# Shaping a nanobody against a YCII-related protein

A surface that mixes oily side chains, charges and backbone groups poses an awkward chemical problem: a binder has to cover the nonpolar parts without stranding polar atoms that were content in water. The target here, a bacterial YCII-related domain-containing protein, presented such a mixture across helical segments and a β-strand. The binder was a 122-residue nanobody.

Target sequence: MHYVIYAYDHANALDRRMAARPAHIDYVGQLKAAGKFLLGGALLDPAGNMIGSMLILNLETEDELTTYLHTDPYIVQGVWDTIDIKPFRQANV

Starting nanobody: QVQLQESGGGLVQAGGSLRLSCAVSGSIFNFNFMDWYRQAPGKQRELVASLSSSGSTKYADSVKGRFTITRDNAKNTVYLQMNSLKPEDTAVYYCHALRLVRSPSGLAGIYWGQGTQVTVSS

Predicted starting complex, target first:
Amino acid sequence: MHYVIYAYDHANALDRRMAARPAHIDYVGQLKAAGKFLLGGALLDPAGNMIGSMLILNLETEDELTTYLHTDPYIVQGVWDTIDIKPFRQANV
Amino acid sequence: QVQLQESGGGLVQAGGSLRLSCAVSGSIFNFNFMDWYRQAPGKQRELVASLSSSGSTKYADSVKGRFTITRDNAKNTVYLQMNSLKPEDTAVYYCHALRLVRSPSGLAGIYWGQGTQVTVSS
Repeated sequence: MHYVIYAYDHANALDRRMAARPAHIDYVGQLKAAGKFLLGGALLDPAGNMIGSMLILNLETEDELTTYLHTDPYIVQGVWDTIDIKPFRQANV
Repeated sequence: QVQLQESGGGLVQAGGSLRLSCAVSGSIFNFNFMDWYRQAPGKQRELVASLSSSGSTKYADSVKGRFTITRDNAKNTVYLQMNSLKPEDTAVYYCHALRLVRSPSGLAGIYWGQGTQVTVSS
């Protein structure tokens, strides 16, 4: 099952985001190597500052989603304030 | 507005027990996960215990057999019973809740409490 994730940072989370980012990138790299990550990156304001994240994950079970939600450094270190997760079907184009 | 309020922290001697409480207000009690994290000085925040809406639990290896997470739905409260405490359990303990259901007027969210200090003296 594919999932699209929109996450927005806490208002003053930039320092926490920068501190957690090396671990987040490493973790997402592990997901990619396992075929569990399709696309992702930072959401930006008009000035180019990071204000959140968008990811598309490929997870087979609810247990895998649960593991993700307890492991992603941006969740664990309190970078993200809100998360919106939807099941997602990629269009064939 | 959703608020998580921790209580029950304090100073305790090694081998002792504490029970932490996390009261949830400002929302219906439909979180997918209610969790306890801790952060010792100079360390990364770590998951201590997790309780899913279905009742499944998960514990860090360092606390298995000593800590128990439970929930009282009538009181909208999550507990962490901590037994056989060790100096290495000294940390700020945070309540955490995750809700994935989105409404037209609301957001799915990650919610943190303010933290409560637990200090275990030798």

Nothing was measured at the bench; every structure and outcome here came from computational prediction. Residues are numbered sequentially along each chain, not by an antibody scheme. A script chose the swaps, all in the nanobody, and each variant was built on and compared with the best design so far.

## CDR3 between helix and strand

The first variant combined Leu100Tyr and Ala108Ser in CDR3, and predicted affinity rose. The starting nanobody had no reliably modelled position on the target. Now Tyr100 lay against the target's Leu65, Leu69 and Ile85, while Ser108 hydrogen-bonded to the backbone of its Ile83. A broad ring over a nonpolar patch and a small polar residue beside the strand both made chemical sense, though their contributions could not be separated. Both were kept.

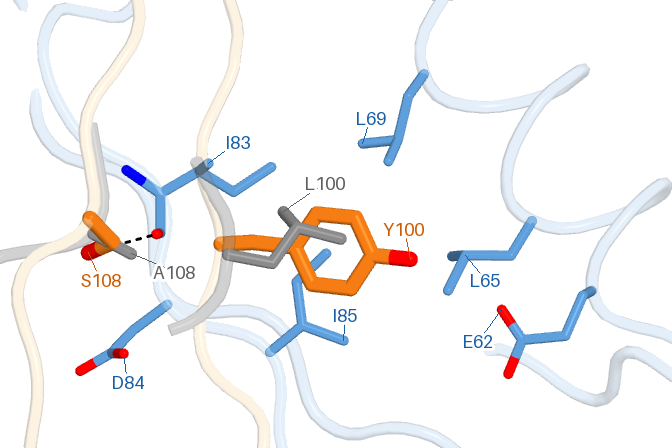
Leu100Tyr and Ala108Ser near target Leu65, Leu69, Ile83 and Ile85, with old side chains gray, new ones orange and target residues blue. Each close-up shows one of several predicted models, with close polar atoms joined by dashes; only those that persist from model to model count as bonds in the text.

Arg102Asn, also in CDR3, was predicted to bind better. The arginine had formed a salt bridge with target Glu62, whereas the asparagine only grazed target Asp84 and Lys86. The bridge was evidently dispensable, perhaps because it scarcely repaid the cost of desolvating and ordering a long charged side chain. Asn102 was carried forward.

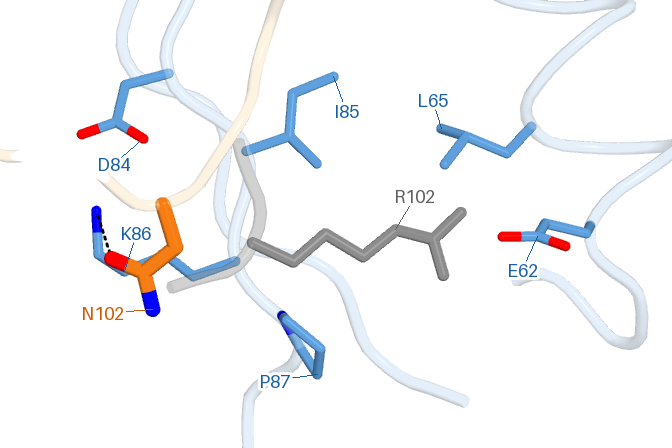
Arg102Asn with target Glu62, Asp84 and Lys86.

## The strand around Asp81

With Ile110Pro, toward the end of CDR3, predicted binding was much weaker. Ile110 had rested against target Trp80, Asp81 and Ile83 and shared a main-chain hydrogen bond with Asp81. The proline variant had no dependable docking mode and was dropped. Proline lacks an amide hydrogen, so this version of the loop may have relied on a bond it could no longer make.

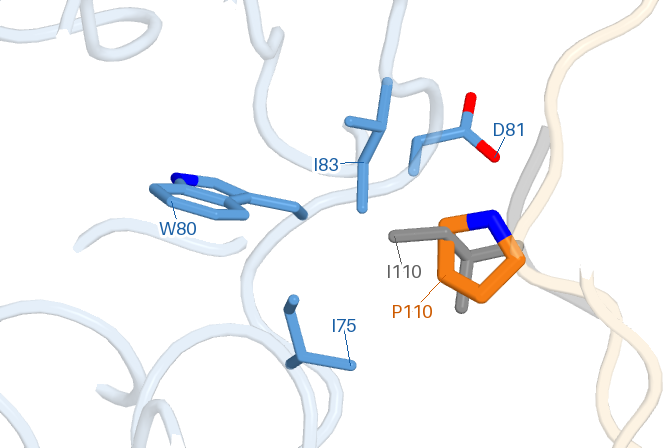
Ile110Pro with target Ile75, Trp80, Asp81 and Ile83.

Next door, Gly109Lys made predicted affinity fall sharply. The glycine had only brushed target Asp81, Thr82 and Ile83, and with lysine the model could not settle on a complex. Those light contacts did not explain so large an effect. Gly109 stayed.

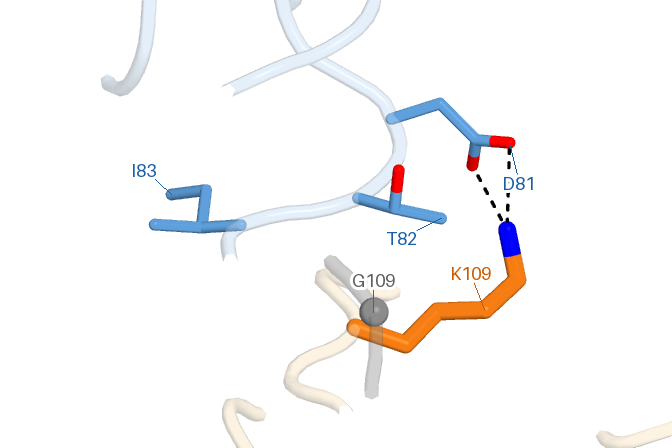
Gly109Lys with target Asp81, Thr82 and Ile83.

## The patch at Leu65 and Leu69

Tyr100Arg was predicted to weaken binding severely. The tyrosine had covered target Leu65, Leu69 and Ile85, but the arginine variant could not be placed with confidence and was discarded. A charged, flexible side chain was probably a poor cover for three aliphatic residues, even with target Glu62 nearby.

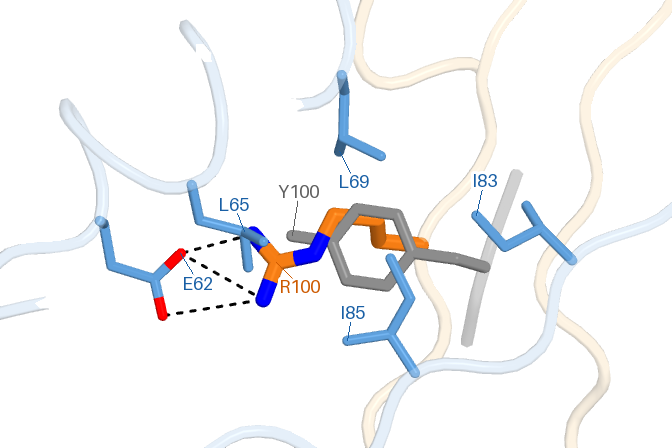
Tyr100Arg with target Glu62, Leu65, Leu69 and Ile85.

At the same position, Tyr100Ile was predicted to bind far worse. The ring's contacts with that patch again gave way to an uncertain complex, and Tyr100 was retained. Hydrophobicity alone seemed insufficient: a short, β-branched side chain has neither the reach nor the flat face of tyrosine.

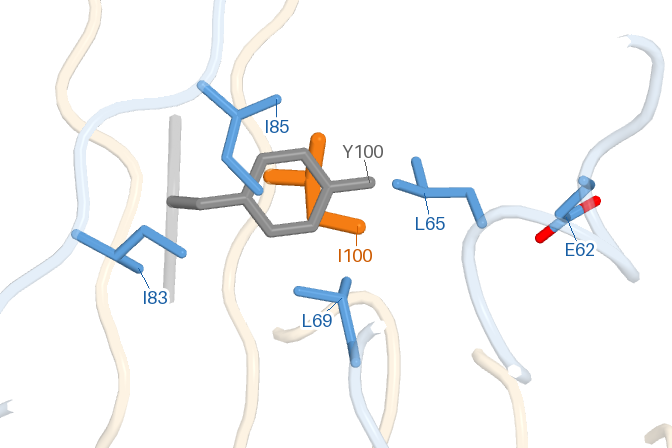
Tyr100Ile with target Leu65, Leu69 and Ile85.

## CDR3 along the strand

When Asn102Ile was paired with Ile110Pro, predicted binding was greatly reduced. Asn102's light touch on target Asp84 and Lys86 and Ile110's hold around target Asp81 vanished along with any convincing docking. Proline alone had already done as much, so this discarded variant said little about Ile102.

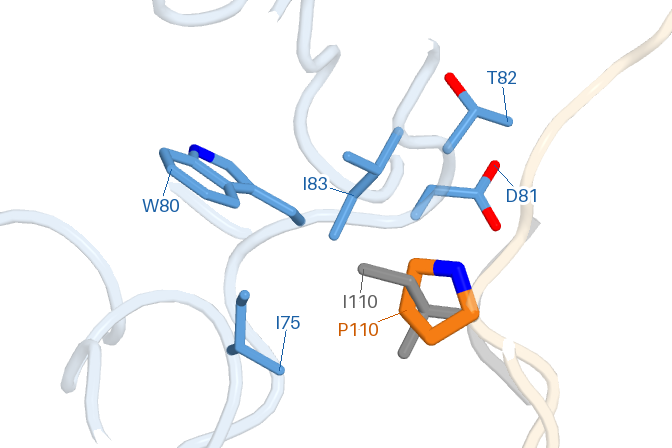
Ile110Pro with target Trp80, Asp81 and Ile83.

Pairing Asn102Ile with Gly109Lys was predicted to strengthen binding. Where asparagine had skimmed the strand, Ile102 nestled against target Ile85 and Pro87. Lys109, replacing the loosely engaged glycine, formed a salt bridge with target Asp81 and leaned on Thr82.

The wider interface shifted too. Nanobody Tyr100 extended its contact to target Glu62 and Thr66, and framework Tyr37 hydrogen-bonded to the backbone of target His70. Meanwhile nanobody Ser50 lost its bond to His70, and Ile110 left target Trp80. Since the lysine had failed alongside Asn102, the nonpolar contact at 102 may have seated the loop so that the charges could pair. Both swaps were kept.

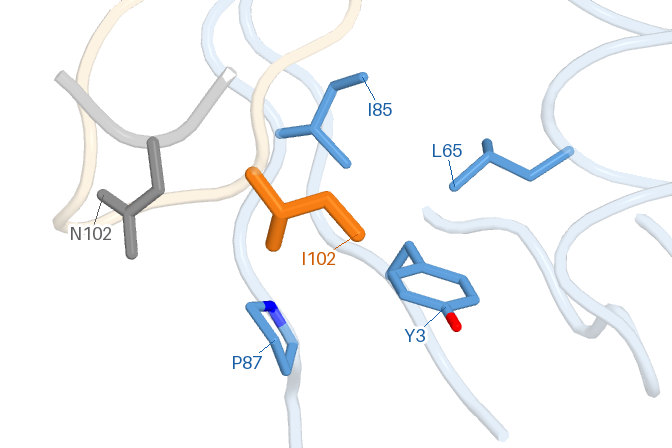
Asn102Ile with target Tyr3, Leu65, Ile85 and Pro87, the old binder laid onto the new pose.

Tyr100Leu with Ser108Asn lowered predicted affinity steeply. Leucine still reached target Leu65 and Ile85 but gave up the tyrosine's contacts with Glu62, Thr66 and Leu69. Asn108 kept the serine's main-chain pairing with target Ile83, trading side-chain packing for a further hydrogen bond to that backbone.

Nanobody Gln44 and Arg45 picked up target Gln77, and Ser50 regained His70, but Tyr37 lost its bond to His70, and Ile102 and Ser103 lost their holds on target Ile85. Poorer coverage at 100 would fit the earlier isoleucine result, although Asn108 may have shared the blame. Neither swap was kept.

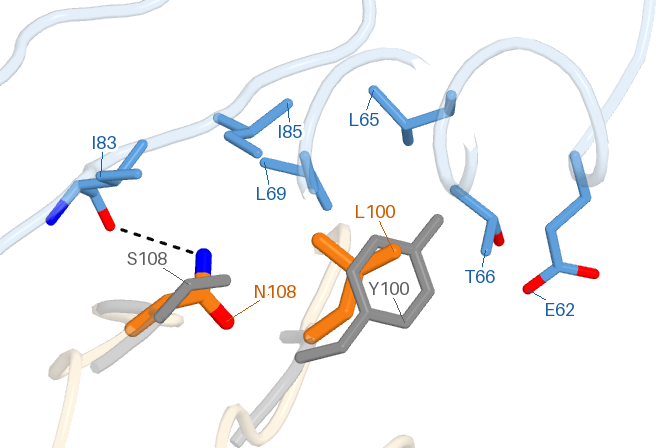
Tyr100Leu and Ser108Asn with target Glu62, Leu65, Thr66, Leu69, Ile83 and Ile85.

Ile110Pro was then tried in the loop carrying Ile102 and Lys109, and predicted binding was improved. Like the isoleucine, proline sat against target Ile75 and Ile83. The main-chain bond from 110 to target Asp81 disappeared, but Lys109 now hydrogen-bonded to the Asp81 backbone. Nanobody Leu107 took over the contact with target Thr82 from Lys109, and framework Trp112 bonded to the backbone of target Ile75.

Proline had failed with Ile102 and Gly109, so the lysine was the distinguishing feature. It plausibly supplied another anchor at Asp81, letting proline stiffen the loop without setting it adrift. Pro110 was adopted.

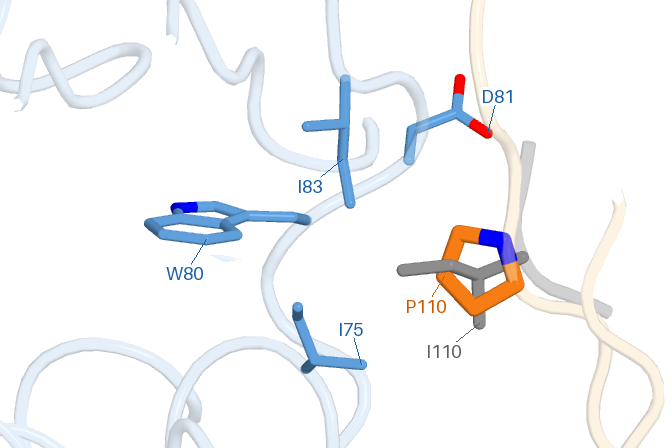
Ile110Pro with target Ile75, Trp80, Asp81 and Ile83.

Ile102Val together with Ser108Ile was predicted to bind much worse. Ile102 had touched target Ile85 and Pro87, and Ser108 had paired with Ile83, but this variant had no trustworthy placement and was set aside. Valine may have fallen short, isoleucine may have crowded the strand, or both.

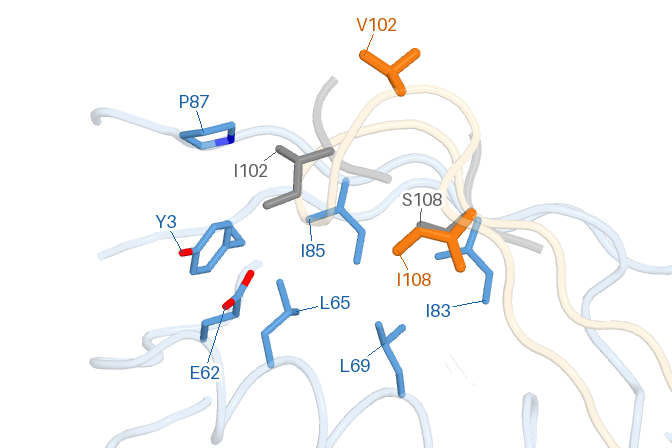
Ile102Val and Ser108Ile with target Leu69, Ile83, Ile85 and Pro87.

## The interface rim and His70

Predicted binding was stronger with Asn32Asp in CDR1 and Val101Ser in CDR3. Position 32 made no persistent target contact before or after, and 101 merely grazed target Ile85 in both forms, so their own contacts did not account for the gain. Nearby, Ile102 reached target Glu62 and Tyr100 came off Ile85. Nanobody Ser103 exchanged its main-chain pairing with target Ile85 and its packing against Lys86 for a hydrogen bond from its backbone to Lys86. An indirect effect on loop shape was possible, and both swaps went forward.

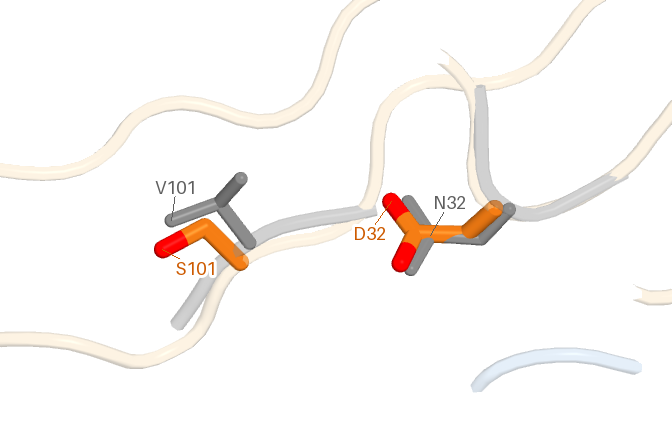
Asn32Asp and Val101Ser, with no target residue close enough to be drawn.

Ser50Leu, in CDR2, reduced predicted affinity. Serine had only just reached target His70, while leucine pressed against it. The extra contact brought no benefit, perhaps because a bulky nonpolar group hindered the imidazole's polar interactions. Ser50 remained.

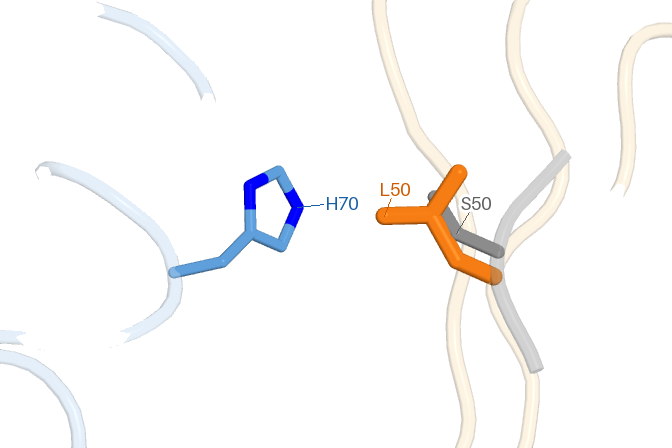
Ser50Leu with target His70.

For Ser50Ile combined with Ser108Gly, predicted binding was far weaker. Ile50 also rested on target His70, and Gly108 preserved the main-chain bond with target Ile83. However, nanobody Tyr37 lost its bond to the His70 backbone, and Tyr100 lost both a hydrogen bond to target Glu62 and its contact with Thr66. Bulk at 50 could have displaced the helix contacts, or glycine could have loosened CDR3. The pair was rejected.

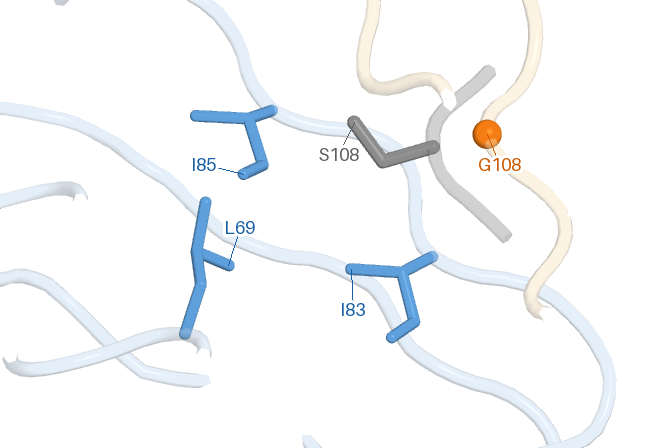
Ser108Gly with target Leu69, Ile83 and Ile85.

## Opposite Ile83

Ser108Thr left predicted binding essentially unchanged. Threonine maintained the serine's main-chain bond with target Ile83 and added contacts with Leu69, Ile83 and Ile85. There was apparently room for one more methyl group but no clear reward for it, so Ser108 stayed.

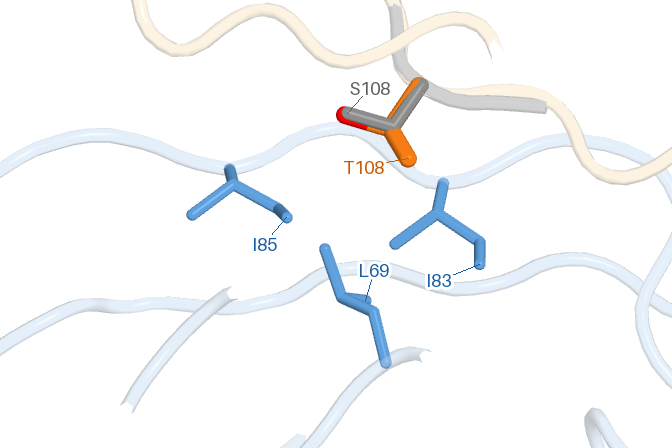
Ser108Thr with target Leu69, Ile83 and Ile85.

With Leu107Phe and Ser108Met, both in CDR3, predicted affinity fell a long way. Leu107 had lain against target Asp84, beside the pairing of Ser108 with Ile83. After both were enlarged, the model found no consistent complex. Crowding along the strand was a reasonable guess, but neither swap was tested alone, and neither was kept.

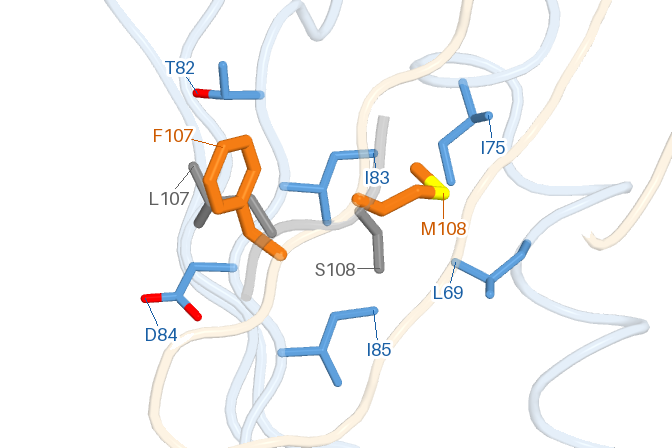
Leu107Phe and Ser108Met with target Leu69, Ile83, Asp84 and Ile85.

## The assembled interface

The best design overall emerged from the Asn32Asp and Val101Ser variant and also carried Tyr100, Ile102, Ser108, Lys109 and Pro110. It was predicted to bind far better than the starting nanobody, with a confidently modelled interface.

Final nanobody: QVQLQESGGGLVQAGGSLRLSCAVSGSIFNFDFMDWYRQAPGKQRELVASLSSSGSTKYADSVKGRFTITRDNAKNTVYLQMNSLKPEDTAVYYCHALRYSISPSGLSKPYWGQGTQVTVSS

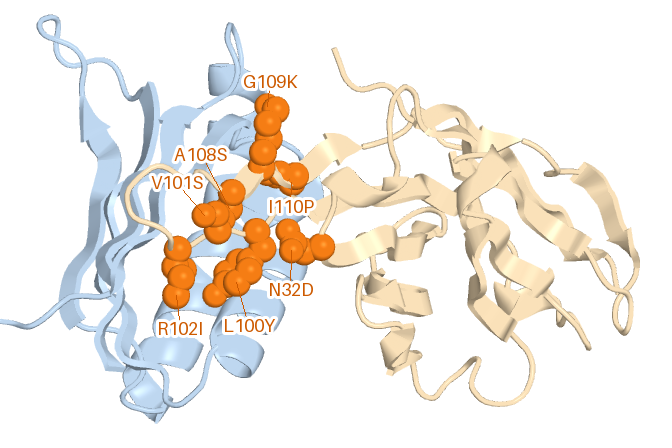
The final complex, with the target pale blue, the binder pale orange and side chains that differ from the start as orange spheres.

## What this target wants

The predictions favored a CDR3 that spanned helix and strand. At binder position 100 they preferred tyrosine, whose ring covered target Leu65, Thr66 and Leu69 while it hydrogen-bonded to Glu62. At 102 they favored isoleucine, against target Ile85 and Pro87. Position 108 suited a small hydroxyl-bearing residue, serine or threonine, with its backbone paired to target Ile83. Lys109 engaged target Asp81, and Pro110 fitted against Ile75 and Ile83.

Unchanged nanobody residues completed the modelled interface. Phe33, Asp35 and Tyr37 gathered around target His70, Leu98 met Leu69, and Gln44, Arg45 and Trp112 held the target's Ile75 to Gln77 stretch. The backbones of Ser103 and Gly106 bonded to target Lys86.

The predictions argued against arginine or aliphatic residues at 100 and nonpolar bulk at 50. Glycine and larger residues at 108 also warranted caution, though they were only tried alongside other swaps. Above all, the favorable CDR3 swaps were best taken as a set: Lys109 appeared in improved designs only with Ile102, and Pro110 only once both were in place.